Client: What is the target, and where is the site?

Consultant: It is a Nocardioides protein containing a barstar (barnase inhibitor) domain. The site is mostly loops, flanked by a helix and a strand.

Client: Here is the target sequence: MTVLADLLAGVTGPGAYRWPTAPASYDAARVVCVAGRAGWRVTRLVAGPLEGRADLVAALGEALGVSGLHGHNLDALEERVRALPARPPLLLVCDDWAALATEHPRATRGALRVVTAHDEAPTVVLLLGDGPDLDLPDLGRR

And the starting nanobody, numbered sequentially: QVQLVETGGGLVQPGGSLRLSCTASGFPIGYYKMTWYRQAPGKQRELVAVIKWNGSSTNYTDSVRGRFTISRDNTKNMVYLQMNSLKPEDTAVYYCNVYNGDSWGQGTQVTVSS

Folding the sequences together gives this model.
């Protein structure tokens, strides 16, 4: 509760975060609702059917509002990220990420780094529920 | 609604100091690289100082390096500019904004004169 509020208020910082301890009442739909009311642009990433880097890049492109990326690679994704509007900040929420992250951890880390690296159009990624470490911080730890 | 409000300007003698404040509302500045700009009469707005979202990196235009310090407090949604050893050529209206932002406040006037 307070940790999501801190993220939305700008205390937490840009990046990708895991939230394995999210209260049961804070499913993805609830997070989307709360963040939207706080003035964020919010979208949901559906990761369950994804089977590698190209699928993930395409899904991220669609979640960011870009159809038809030229190439399903990280350079194309980075170019799109650089074109995002500066305000409001974007929150990507995903609760079905664990299988993809277990099977393709490097591709997952790489894509998350690309979408969160642009400091003129900030994006935060929030991964709900249990899953691999991915060397990501947990929301509320620190 | 996004607003940026600059305060702390005034009239000061050469060699003096001022501290400018910028209060942001309508968005969380803690995700953004923030900038002070200034505009002297008849000149284009120029970048003065830049600060990374967490304050870990700062940069300054050459004419103010060593004299001005940019800082931020993300919990208060505020950015600051400490200006020391002020010179007449520092006279301008000072603005804060996100880096490369296009929405401007009224600014705060700094006048350095004997």
């Amino acid at each position: 509760m307070t940790v999501l509020a801190d993220l939305l208020a700008g205390v937490t910082g840009p990046g990708a975060y895991r939230w394995p301890t999210a209260p049961a009442s804070y499913d993805a739909a609830r997070v989307v609702c709360v963040a939207g009311r706080a003035g964020w642009r919010v979208t949901r990433l559906v990761a369950g059917p994804l089977e590698g880097r190209a699928d993930l890049v395409a899904a991220l492109g669609e979640a960011l509002g870009v159809s038809g990326l030229h190439g399903h690679n990280l350079d194309a994704l980075e170019e799109r990220v650089r074109a995002l509007p500066a305000r409001p900040p974007l929150l990507l929420v995903c609760d079905d990420w664990a299988a993809l992250a277990t099977e393709h951890p490097r591709a997952t880390r790489g894509a998350l780094r690309v979408v969160t690296a642009h400091d003129e159009a900030p994006t935060v990624v929030l991964l709900l529920g249990d899953g691999p470490d991915l060397d990501l911080p947990d929301l509320g730890r620190r | 609604q996004v607003q940026l409000v600059e305060t702390g300007g005034g009239l000061v003698q050469p060699g003096g100091s001022l501290r400018l404040s910028c209060t942001a509302s309508g968005f969380p500045i803690g995700y953004y690289k923030m900038t002070w700009y200034r505009q002297a009469p008849g000149k284009q707005r120029e970048l003065v100082a830049v600060i990374k979202w967490n304050g870990s990196s700062t940069n300054y235009t050459d004419s103010v390096r060593g004299r001005f310090t940019i800082s931020r407090d993300n919990t208060k949604n505020m950015v600051y500019l400490q200006m020391n050893s002020l010179k007449p050529e520092d006279t301008a209206v000072y603005y804060c904004n996100v880096y490369n932002g296009d929405s401007w406040g009224q600014g705060t006037q700094v006048t350095v004169s004997s």

Consultant: The target's site spans Leu8 to Pro14, Trp40, Ala86 to Pro89, Asp119, Glu120 and Pro122 to Val124. All structures and binding effects here are model predictions, so experiments could disagree.

Client: Every change is to the nanobody. What does D102N do?

Consultant: Asp102, in CDR3, has no steady contact with the target. The change is expected to hurt, and no reliable pose emerges. Losing a negative charge near the target's Arg87 may matter, but the contacts don't establish that.

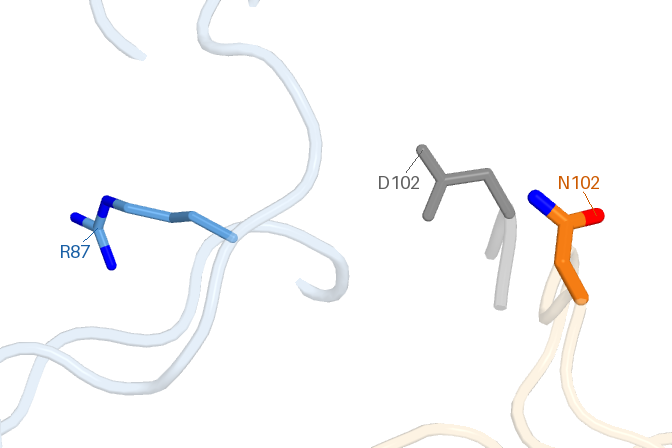
D102N near the target's Arg87, with the old side chain gray, the new one orange and target residues blue. The close-ups each come from a single predicted structure, whose polar contacts are dashed; the text follows the consensus of the predictions, so the two can differ.

Client: And P28T?

Consultant: Pro28, in CDR1, rests against the target's Ala9 and Pro89. Threonine is expected to hurt badly, leaving the pose uncertain. Proline's ring probably both stiffens the loop and suits those nonpolar neighbors.

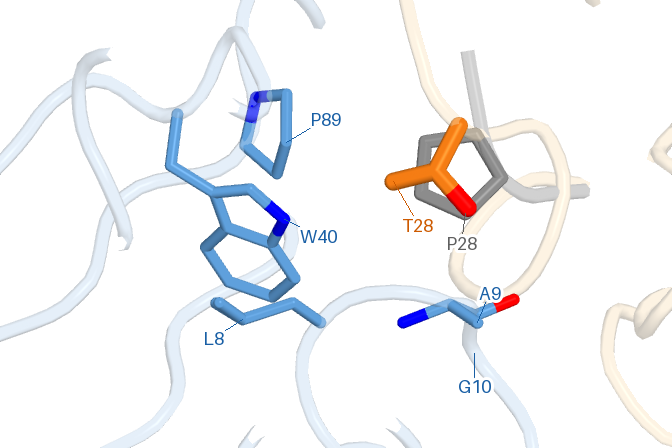
P28T with the target's Leu8, Ala9, Gly10, Trp40 and Pro89.

Client: What about W53Q, in CDR2?

Consultant: Trp53 lies on the target's Gly13 and Pro14. This change is expected to hurt, with no dependable placement. A flexible, polar glutamine likely covers that backbone and proline less well than a broad aromatic ring.

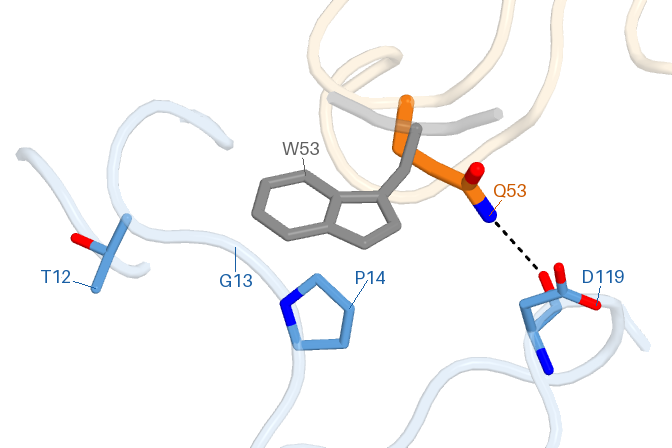
W53Q with the target's Thr12, Gly13, Pro14 and Asp119.

Client: Suppose we take P28N+K52D?

Consultant: Pro28 meets the target's Ala9 and Pro89, while Lys52, in CDR2, makes no lasting contact. Together they are expected to hurt greatly, and the pose is unresolved. Losing proline could suffice, given P28T, but the aspartate's share is unknown.

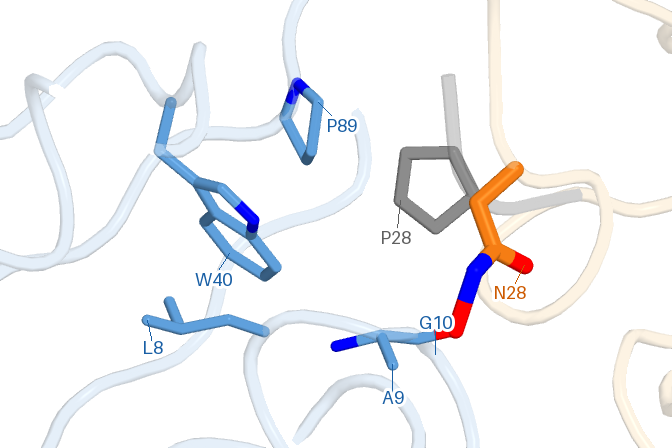
P28N with the target's Leu8, Ala9, Gly10, Trp40 and Pro89.

Client: How does Y99P+N100S fare?

Consultant: In CDR3, Tyr99 leans on the target's Glu120, which Asn100 only grazes. The pair is expected to make little difference, so the start remains the incumbent. Pro99 brushes Glu120, Ser100 brushes the target's Ala86, Arg87 and Glu120, and the nanobody's Asp102 gains a salt bridge to Arg87. That bridge may offset the lost packing.

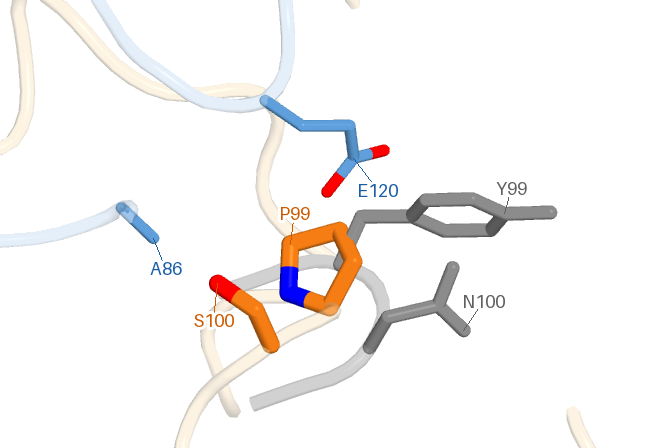
Y99P+N100S with the target's Ala86 and Glu120.

Client: What happens with Y31M+S103D?

Consultant: Tyr31, in CDR1, hydrogen-bonds to the backbone of the target's Leu7 and packs against its Gly10, Gly13, Pro14, Trp40, Pro122 and Val124. Ser103, in CDR3, skims the target's Arg87. The pair is expected to help greatly and becomes the incumbent.

Met31 gives up the hydrogen bond, keeps the packing and adds the target's Pro89. Asp103 forms a salt bridge with Arg87, and the nanobody's Trp53 reaches the target's Thr12. Flexible methionine plausibly molds to this nonpolar patch while aspartate complements the positive charge, but neither can be credited alone.

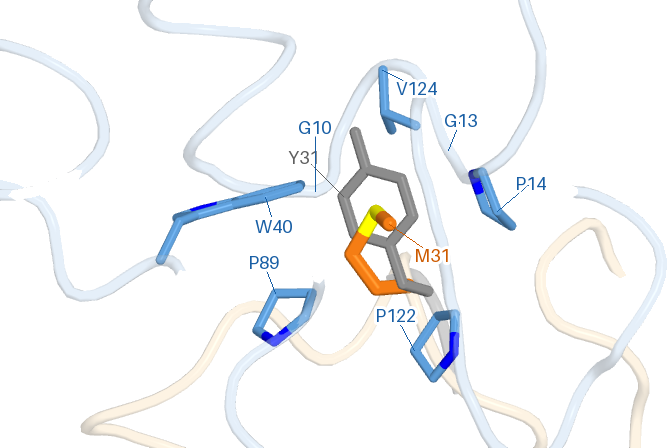
Y31M with the target's Gly10, Gly13, Pro14, Trp40, Pro89, Pro122 and Val124.

Client: Building on that, Y32F+Y99I?

Consultant: Tyr32, in CDR1, hydrogen-bonds to the backbone of the target's Ala86 and packs against Ala86, Arg87 and Pro122. Tyr99 rests on the target's Glu120. These changes are expected to hurt. Phe32 sits against the target's Arg87, Pro89 and Pro122 without the hydrogen bond, while Ile99 still meets Glu120. The missing hydroxyl at 32 is a likely cause, though isoleucine may contribute.

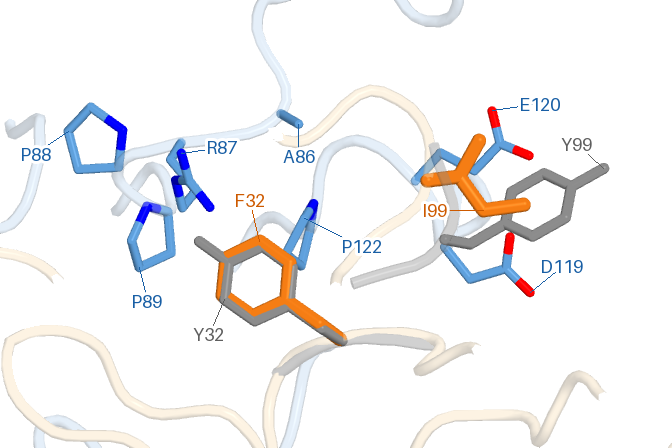
Y32F+Y99I with the target's Ala86 to Pro89, Asp119, Glu120 and Pro122.

Client: And K52R?

Consultant: Lys52 makes only glancing contact with the target's Asp119. The change is expected to be roughly neutral, so it isn't kept. Arg52 does form a salt bridge with Asp119, but the costs of shedding water and restraining a long side chain may cancel the benefit.

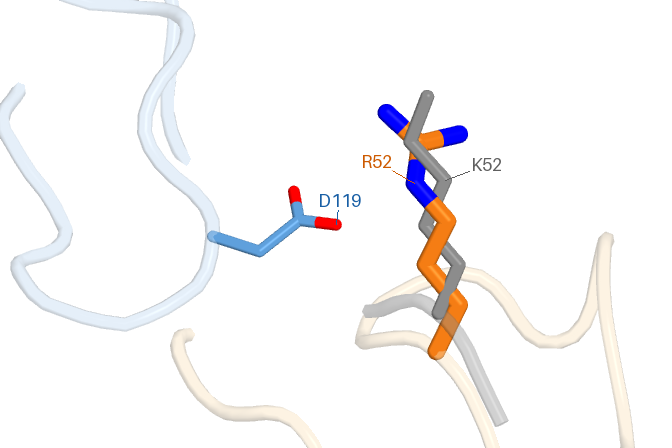
K52R with the target's Asp119.

Client: What about Y32T?

Consultant: Tyr32 has its hydrogen bond to the target's Ala86 and its packing on Ala86, Arg87 and Pro122. Threonine is expected to hurt severely, and no convincing pose remains. It has a hydroxyl, but presumably lacks the reach to place it and the ring to fill the space.

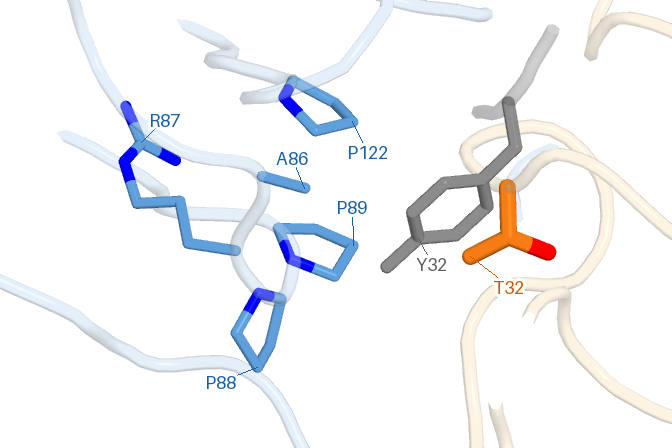
Y32T with the target's Ala86 to Pro89 and Pro122.

Client: How does P28T fare on the present incumbent?

Consultant: Here Pro28 packs against the target's Ala9. Again the change is expected to hurt badly. Thr28 merely grazes the target's Ala9 and Gly10, and the nanobody's Met31 loses the target's Val124. That suggests proline helps position the rest of CDR1.

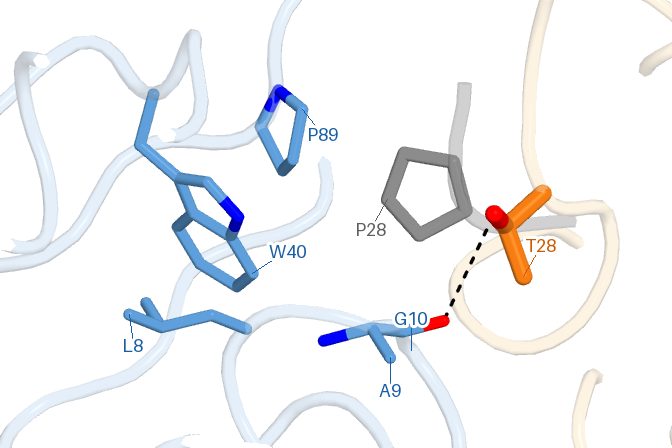
P28T with the target's Leu8, Ala9, Gly10, Trp40 and Pro89.

Client: What of G30E+K33R, both in CDR1?

Consultant: Gly30 lightly touches the target's Gly10, Gly13 and Pro14, and Lys33 lies against its Asp119. The combination is expected to hurt heavily, with no trustworthy pose. Glutamate may crowd the target's loop, or arginine may fit poorly; this trial can't separate them.

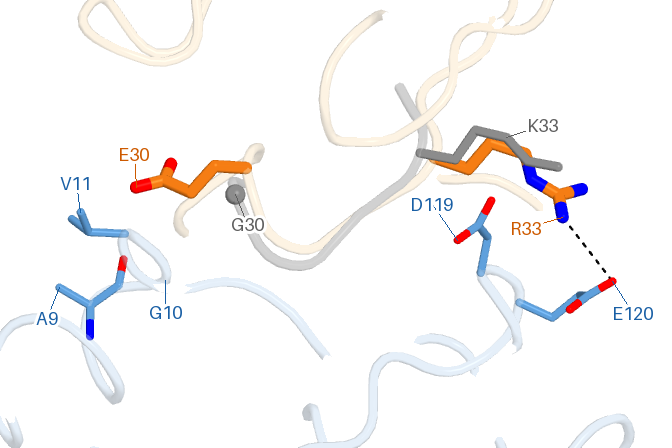
G30E+K33R with the target's Ala9, Gly10, Val11, Asp119 and Glu120.

Client: And G30L+Y99H?

Consultant: Gly30 skims that same loop, and Tyr99 contacts the target's Glu120. This pair is expected to hurt greatly, and its placement is uncertain. Bulk at 30 is a suspect, though histidine could share the blame.

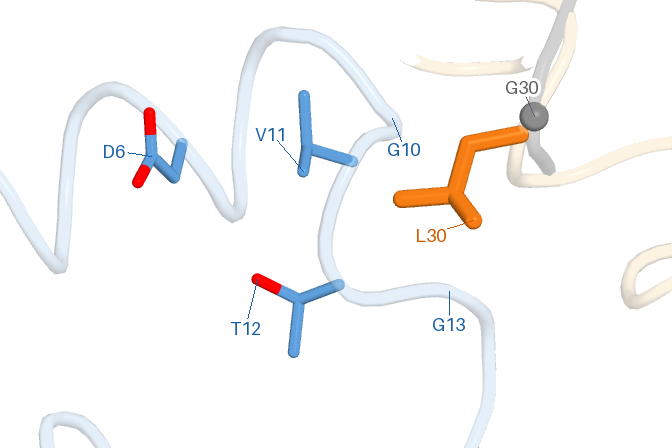
G30L, laid onto the earlier design's pose, with the target's Asp6 and Gly10 to Gly13.

Client: What does G30L do alone?

Consultant: It replaces the glycine beside the target's Gly10, Gly13 and Pro14. Even alone it is expected to hurt severely, with no settled pose, so histidine isn't needed to explain the previous trial. There may be no room for a side chain, or CDR1 may need a backbone shape that glycine adopts most easily.

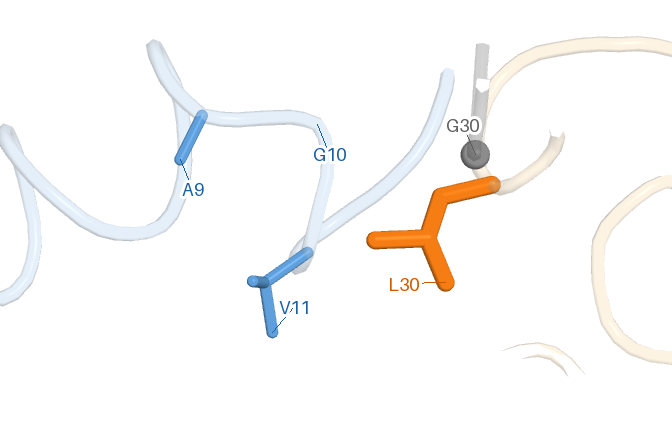
G30L with the target's Ala9, Gly10 and Val11.

Client: How about F27I?

Consultant: Phe27, in CDR1, packs against the target's Arg87. Isoleucine is expected to help, and this design becomes the incumbent. Ile27 keeps that contact, while the nanobody's Trp53 loses the target's Thr12. The contacts don't explain the gain; perhaps a smaller, branched side chain seats CDR1 better.

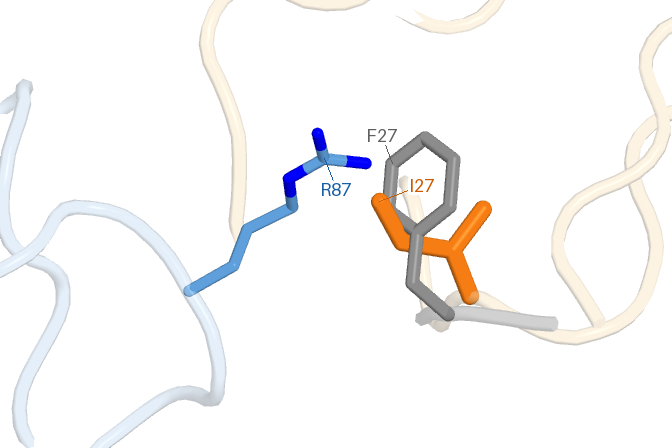
F27I with the target's Arg87.

Client: And P28R+D102S?

Consultant: Pro28 sits on the target's Ala9, and Asp102 just brushes its Arg87. The pair is expected to hurt badly. Arg28 hydrogen-bonds to the backbone of the target's Leu8 and Ala38 and packs against Ala9 and Gly10, while Ser102 has no steady contact. The nanobody's Met31 again loses the target's Val124. The new bonds probably can't repay a disturbed CDR1, though the lost charge may also count.

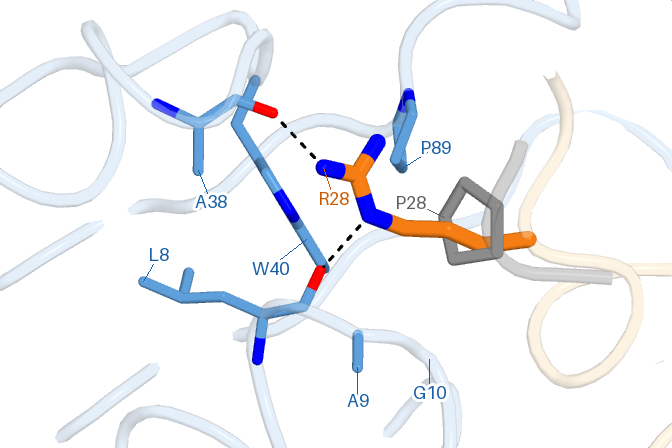
P28R with the target's Leu8, Ala9, Gly10, Ala38, Trp40 and Pro89.

Client: Which design is best overall?

Consultant: The one carrying F27I+Y31M+S103D. It is predicted to bind far better than the start, with moderate confidence in the interface. Its sequence is: QVQLVETGGGLVQPGGSLRLSCTASGIPIGMYKMTWYRQAPGKQRELVAVIKWNGSSTNYTDSVRGRFTISRDNTKNMVYLQMNSLKPEDTAVYYCNVYNGDDWGQGTQVTVSS

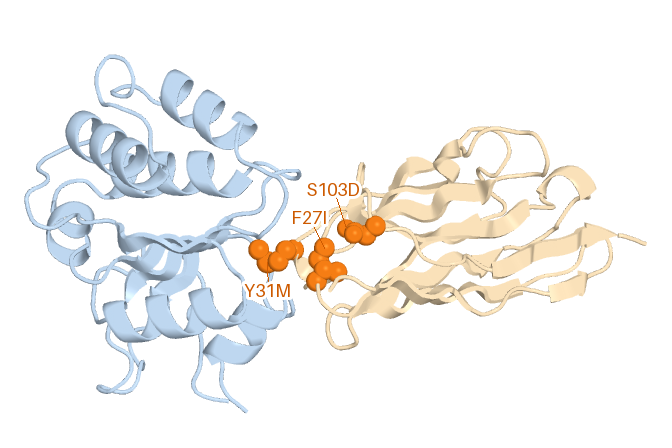
The final complex, with the target pale blue, the nanobody pale orange and side chains that differ from the start as orange spheres.

Client: So what does this target want from a binder?

Consultant: The predictions favor an interface built around CDR1. The nanobody's Met31 fills the nonpolar patch around the target's Pro14, Trp40, Pro89, Pro122 and Val124, with rigid Pro28 and tiny Gly30 apparently shaping its approach. The target's Arg87 is best met by the nanobody's nonpolar Ile27, acidic Asp103 and aromatic Tyr32, which also hydrogen-bonds to the target's Ala86. Met31 and Asp103 are supported only as a pair.

Elsewhere, the nanobody's Trp53 supplies a broad ring over the target's Gly13 and Pro14. Its Lys33 ends up in a salt bridge with the target's Glu120, where Tyr99 also packs but seems more replaceable.

The predictions argue against replacing the nanobody's Pro28, adding bulk at 30, shrinking Tyr32 or Trp53, or neutralizing Asp102. They also show that an extra salt bridge or hydrogen bond need not improve a design, particularly if the packing of CDR1 suffers.